# Refining a minibinder against NicS

The target is the HTH-type transcriptional repressor NicS from Pseudomonadota.

Target sequence: MLLQPTGESQRERTPIAKRDPDASRKRILTAATTEFAAQGLDGARVDDIAARAGINKRMLYHYFGNKDDLFGAVIDEVYQKICSESAALDITSGSARDGLTKLINFVIDFYLNHPHAITLLNAENLHQARHLKRSRHISSIQSPFEKMLDDLLMRGVSEMEFRPGVNGPRLYISMVGLIYYYLSNSHSLSVFFNRNLFDLEEINAWRDHIHEMVERFVAA

Starting binder: MTAYEKAEAEINRLDDELDAVEARAQAENPDLKYDPDNGPTYTPEDKAEMKRIVQKYEDALAEIDQ

Folding the sequences together gives this model.
Amino acid sequence: MLLQPTGESQRERTPIAKRDPDASRKRILTAATTEFAAQGLDGARVDDIAARAGINKRMLYHYFGNKDDLFGAVIDEVYQKICSESAALDITSGSARDGLTKLINFVIDFYLNHPHAITLLNAENLHQARHLKRSRHISSIQSPFEKMLDDLLMRGVSEMEFRPGVNGPRLYISMVGLIYYYLSNSHSLSVFFNRNLFDLEEINAWRDHIHEMVERFVAA
Amino acid sequence: MTAYEKAEAEINRLDDELDAVEARAQAENPDLKYDPDNGPTYTPEDKAEMKRIVQKYEDALAEIDQ
């Protein structure tokens, strides 16, 4: 029988209210994100993930099945973050040009604020995106960014701000590619150009460059 | 012993129980190679025992996460 102190304890206020079955899943996902980002799918070890999460590895097998499926869940979470953060973006206020500016900054800021996303997506592409191909939630984790962009492009044409005929998926790939390559290759690029591309001043200059390239491309 | 310390001791005991279920499952299926990426293969009886142990484990974690 477990002895619980009475009279002094605040246990009755919190113990049942804090039990959350998803807390263990989230603890494992957070630990797994770190280990997979550092080691890749093949290099990460279940023992290390469990130790980082502070739980027995059998709990990991219980909740996720195996390492491969756990990696898939981590990848799903990256896309779910893109979806949820883009849904909070207000691109309908103001002009289509104002909306485009917000959207470009969202793309840039997402990867700046989620550096593990680049590493995890690189790892997934080494495996030919087989986890995304098998995801039962692919339509619900499809980037909402493409849909926002298409709607913005149509509005900009009607406002006489953007030229017609801009391909939404290609523009999306271009915008992501400009920040993704910069960040994923910043170490080697910094050596080649002999400057620290992680400096705030360099990142801000690249942000301005991305805005100029995209705005000139879409301009009516 | 505080409630926190009792919960921590319970987690250590439950860790031992989880290890014992795995050891039994491996002994019952000696032709199966241990694969830490995939974990052990459990019989339906072992899965039921794992489910009970997992629930106790979650209850103890909730006490510690206070």

All structures and binding outcomes described here are computed predictions, not measurements.

## Round 1: E58L

Per the model, E58L probably impairs recognition of the target. In the binder's second helix, E58 hydrogen-bonds to target S24 and Y63 and rests against M59. Leucine cannot make those bonds, which may be why the variant has no reliable placement. The starting design remains the incumbent.

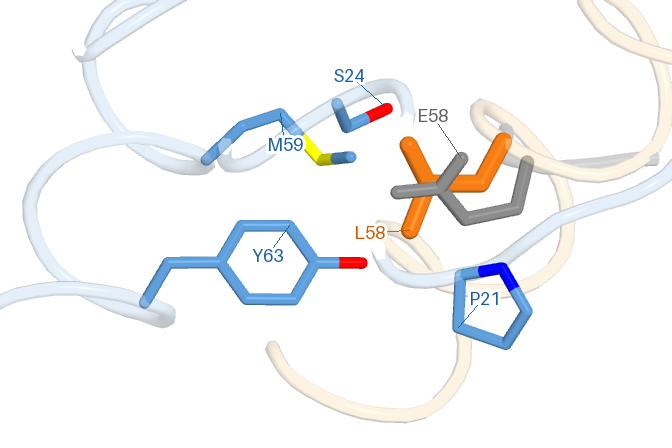
E58L is overlaid on the earlier pose, with the old side chain gray, the new one orange, and target P21, S24, M59 and Y63 blue. These views use one predicted model apiece and draw its polar contacts as dashes; a bond that most other predictions lack is treated as absent in the text.

## Round 2: D15A

Upon D15A, the complex is predicted to form less readily. D15, in the binder's first helix, lies against target N56 and hydrogen-bonds to it. Alanine has no polar group to offer, and the model cannot dock the variant with certainty. D15 stays.

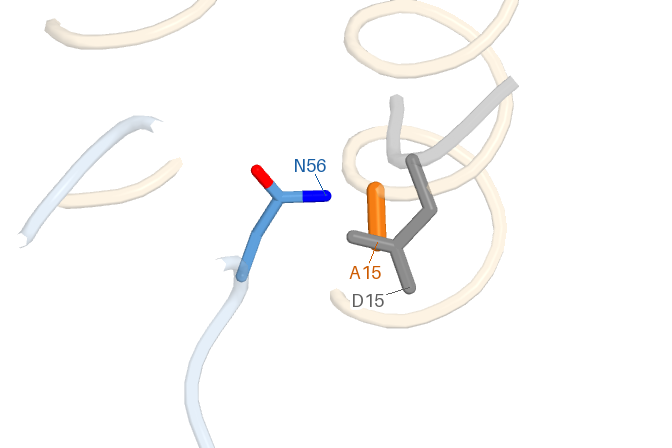
D15A is shown beside target N56.

## Round 3: E22D

The E22D form of the binder is expected to grip the target more tightly. The first-helix glutamate leans on target R58 and forms a salt bridge with it. Aspartate keeps the bridge with a shorter, less flexible side chain, which may cost less to hold in place. This design becomes the incumbent.

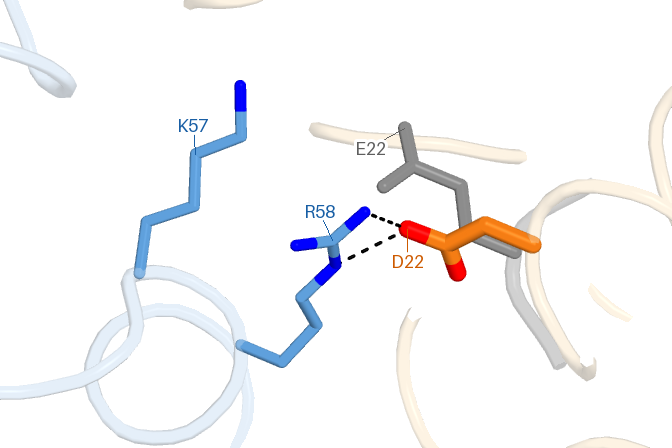
E22D is shown with target K57 and R58.

## Round 4: D37E and D65M

Once D37E and D65M are made, the binder is predicted to grip far more loosely than the incumbent. Binder loop residue D37 engages target K67 through a backbone-to-backbone hydrogen bond, close contact and a salt bridge, while D65, in the second helix, only grazes target R27. No dependable pose emerges, and the blame cannot be divided. Both substitutions are dropped.

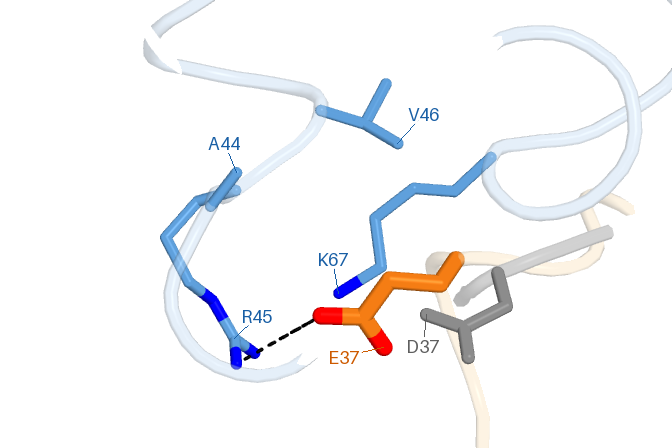
D37E is shown with target A44, R45, V46 and K67.

## Round 5: Y34L

Y34L, compared with the incumbent, is predicted to reduce affinity. The binder's loop tyrosine hydrogen-bonds to target K57, whereas leucine makes no lasting contact. Losing that bond is a plausible cause, and Y34 is retained.

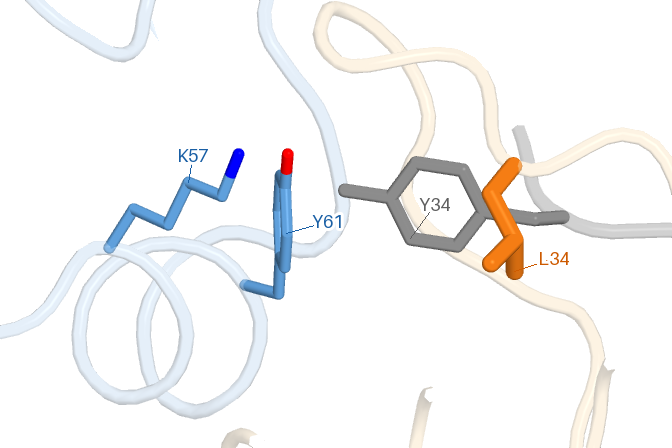
Y34L is shown with target K57 and Y61.

## Round 6: D37L

Here D37L sharply lowers predicted binding. Leucine removes the charge that pairs the binder's loop with target K67, and the complex is left uncertain. Since the variant carrying glutamate also fared badly, aspartate's length may matter along with its charge, although that variant included D65M. D37 stays.

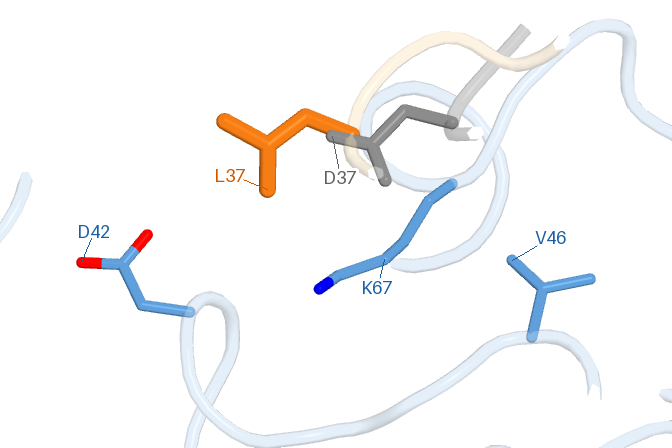
D37L is shown with target D42, V46 and K67.

## Round 7: E58T

Per the model, E58T probably weakens recognition. Threonine keeps the hydrogen bond to target Y63 but loses the one to S24, along with the packing against M59 and Y63. Taken with E58L, this suggests that the position needs both reach and polarity. The incumbent keeps E58.

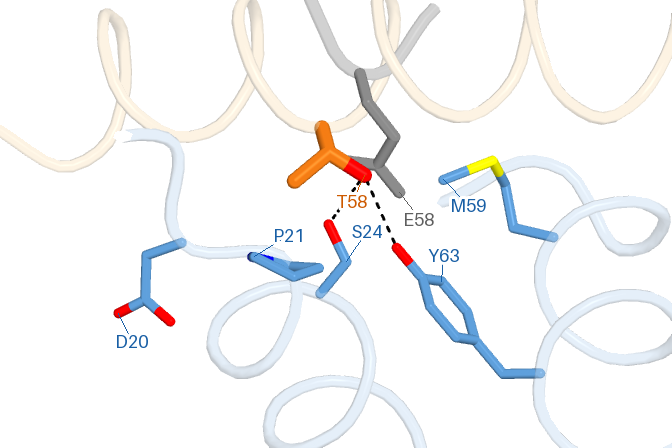
E58T is shown with target D20, P21, S24, M59 and Y63.

## Round 8: D22A

Upon D22A, the modelled complex forms less readily. Alanine still touches target R58, but the salt bridge is gone. New contacts from binder L18 to target M59 and binder D19 to target N56 do not compensate. A short acid seems to suit this position best, and D22 stays.

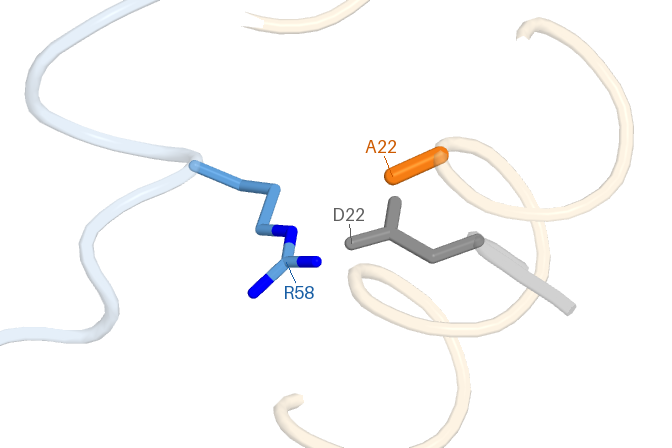
D22A is shown beside target R58.

## Round 9: G39P and Q55D

The G39P and Q55D form of the binder is predicted to grip more tightly. In the binder's loop, glycine only brushes target Y61, whereas proline nestles against Y61, G65 and N66 and may stiffen the backbone. In the second helix, Q55 has no stable partner, but D55 lies against target R19, adding a salt bridge and a backbone hydrogen bond.

Binder D37 also gains a salt bridge to target R45, and the hydrogen bond to target K57 passes from binder Y34 to the P36 backbone. Either substitution could account for the gain, and both enter the incumbent.

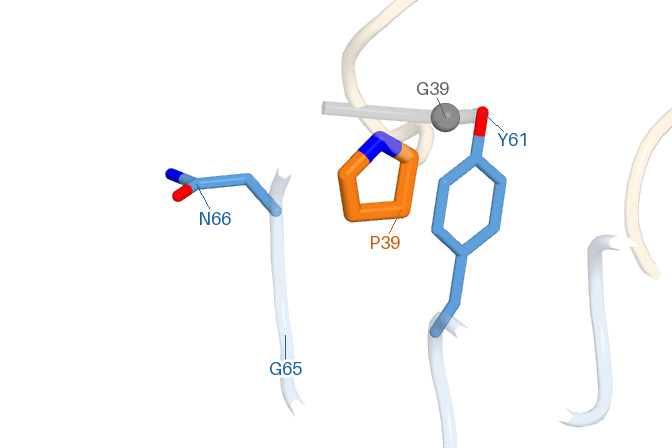
G39P is shown with target Y61, G65 and N66.

## Round 10: V54L

Once V54L is made, the binder is expected to hold the target more loosely than the incumbent. Valine, in the second helix, fits against target M59, H62 and Y63. Leucine trades Y63 for R58, and the binder's loop loses some contact with target K57 and R45. The extra bulk may disturb a snug fit, so V54 is kept.

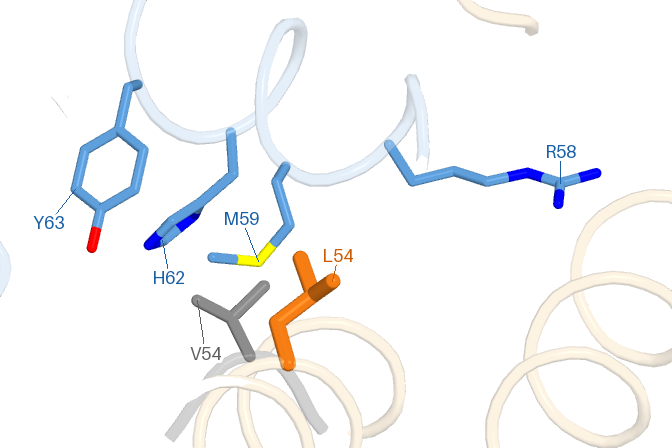
V54L is shown with target R58, M59, H62 and Y63.

## Round 11: P39Y

P39Y, compared with the incumbent, is predicted to reduce affinity greatly. Proline sits compactly against target Y61, G65 and N66, while the tyrosine variant cannot be placed reliably. The large ring may crowd this spot, or the loop may miss proline's rigidity. P39 stays.

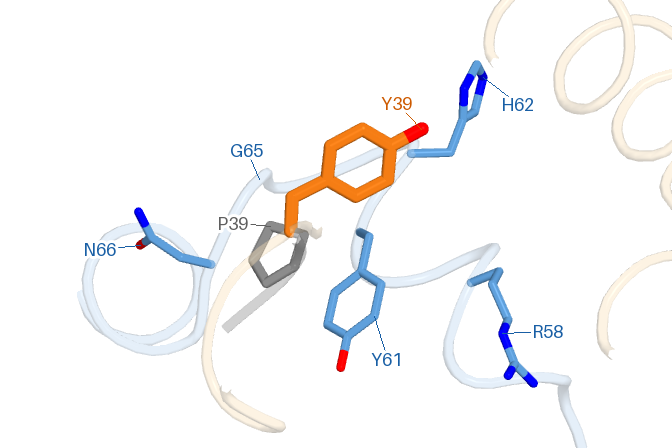
P39Y is shown with target R58, Y61, H62, G65 and N66.

## Round 12: L61H

Here L61H lowers computed binding. The second-helix leucine skims target S24, R27 and M59, and histidine is just as lightly engaged with R27, G54 and I55. Other contacts along the helix come and go, offering no clear explanation. The incumbent keeps L61.

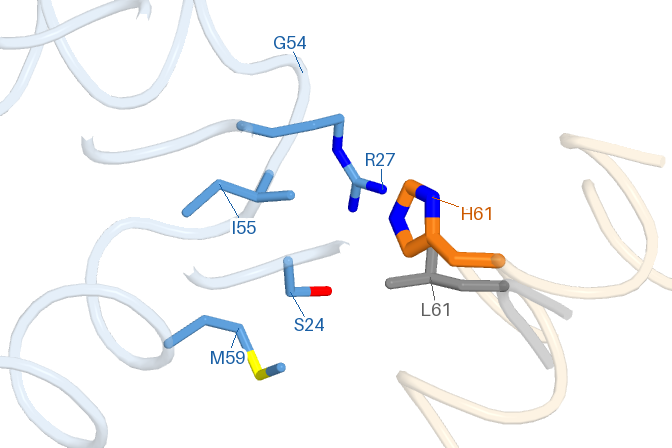
L61H is shown with target S24, R27, G54, I55 and M59.

## Round 13: L18F

Per the model, L18F probably enhances recognition. Both side chains reach from the first helix to target N56 and R58, but the flat ring may cover them better. Binder Y57 and L61 now meet target I55, and Y57 hydrogen-bonds to the target's N56 backbone, although some loop contacts with target K57 and R45 lapse. F18 joins the incumbent.

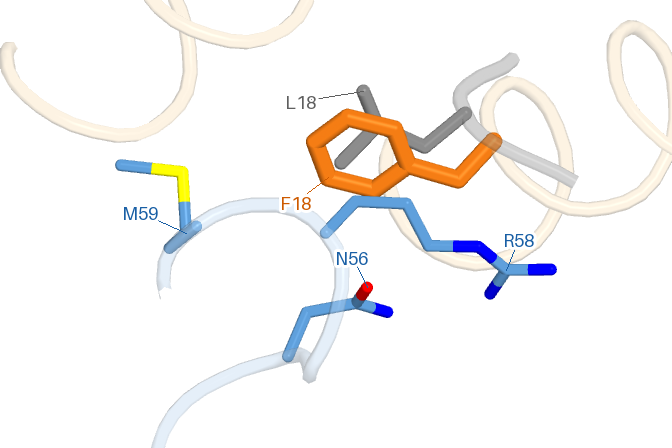
L18F is shown with target N56, R58 and M59.

## Round 14: D19E and K51A

Upon D19E and K51A, the complex is predicted to form far less readily. In the first helix, E19 preserves the salt bridge to target R58 and adds a hydrogen bond to target N56. In the second, alanine gives up most of lysine's contact with target H62. These changes do not readily explain so large a drop. Neither substitution is kept.

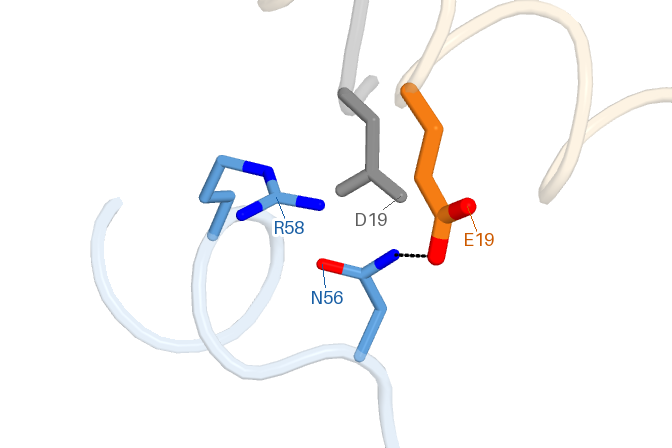
D19E is shown with target N56 and R58.

## Round 15: D19E

The D19E form of the binder is expected to grip much less tightly, even with K51 intact. D19 bridges to target R58, but this variant finds no trustworthy pose. Because the charge is unchanged, the extra length is the likely problem, and it could explain the previous round too. D19 stays.

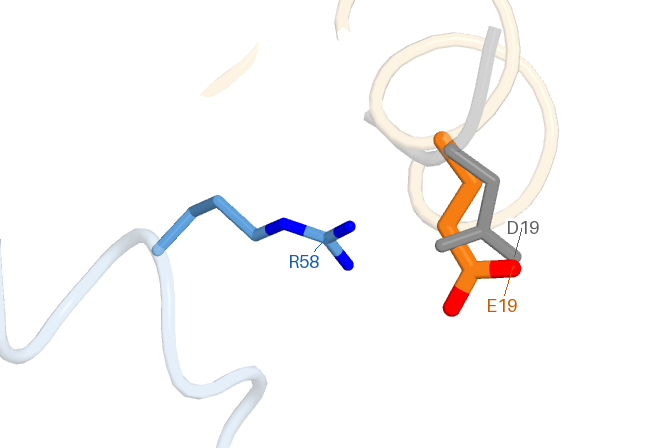
D19E is overlaid on the earlier pose beside target R58.

## Round 16: D15N

Once D15N is made, the binder is predicted to grip far more loosely than the incumbent. D15 hydrogen-bonds to target N56, and its neutral look-alike leaves the docking uncertain. Together with D15A, this suggests that the charged carboxylate itself matters. D15 is retained.

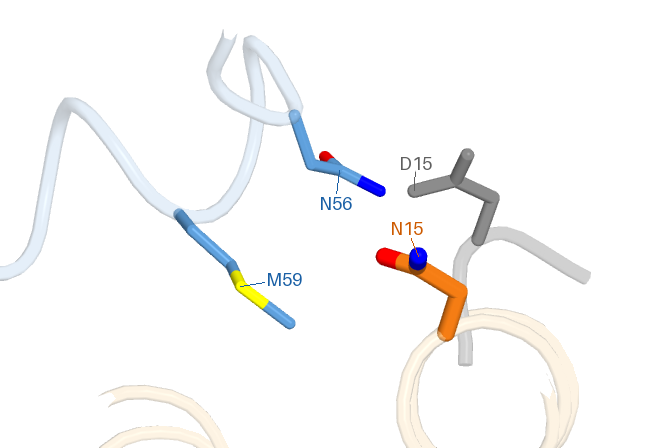
D15N is shown with target N56 and M59.

## Round 17: D15N and D19E

D15N with D19E, compared with the incumbent, is predicted to reduce affinity greatly. The binder shifts on the target. N15 only grazes target N56 and M59, while E19 hydrogen-bonds to N56 in place of the salt bridge to target R58. Neither substitution rescues the other, and the incumbent stands.

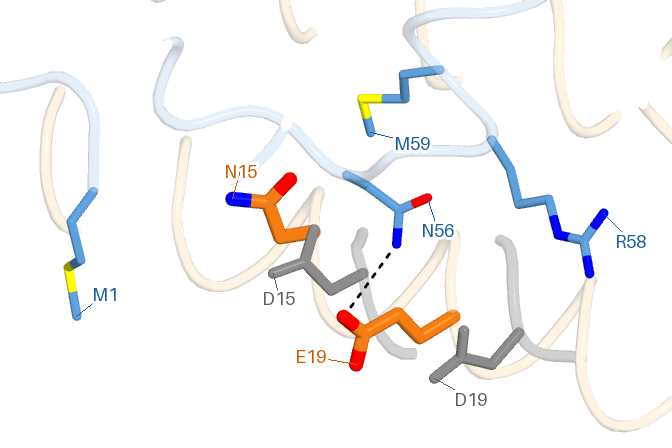
D15N and D19E are shown with target M1, N56, R58 and M59.

## What NicS wants from a binder

The best design carries L18F, E22D, G39P and Q55D. It has a confidently modelled interface and is predicted to bind far better than the starting design.

Final binder: MTAYEKAEAEINRLDDEFDAVDARAQAENPDLKYDPDNPPTYTPEDKAEMKRIVDKYEDALAEIDQ

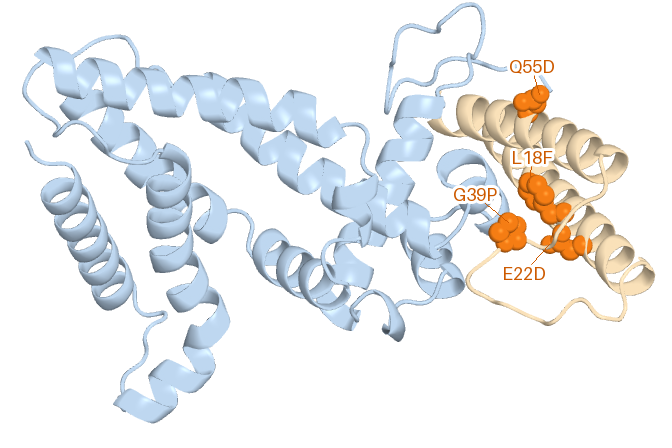
The final complex is shown with the target pale blue, the binder pale orange and the substituted side chains as orange spheres.

The predictions favor acidic side chains facing the target's basic ones, with close attention to length. On the binder's first helix, that means aspartates at 19 and 22 for target R58, another at 15 to hydrogen-bond with target N56, and phenylalanine at 18 lying across both. In the binder's loop, they favor D37 against target K67 and a compact proline at 39 against target Y61.

On the second helix, the models prefer a small hydrophobic V54 against target M59 and H62, and a long, polar E58 reaching target S24 and Y63. Binder D55 pairs with target R19, though its benefit is never separated from that of P39. Binder Y57 and D59 also contribute contacts, to target I55, N56 and M59 and to target R19 respectively, but neither is varied.

The predictions argue against removing the charge at binder positions 15, 22, 37 or 58, lengthening the acids at 19 or 22, enlarging 39 or 54, and replacing Y34 with leucine or L61 with histidine. Even swaps as conservative as D15N and D19E carry a large predicted cost.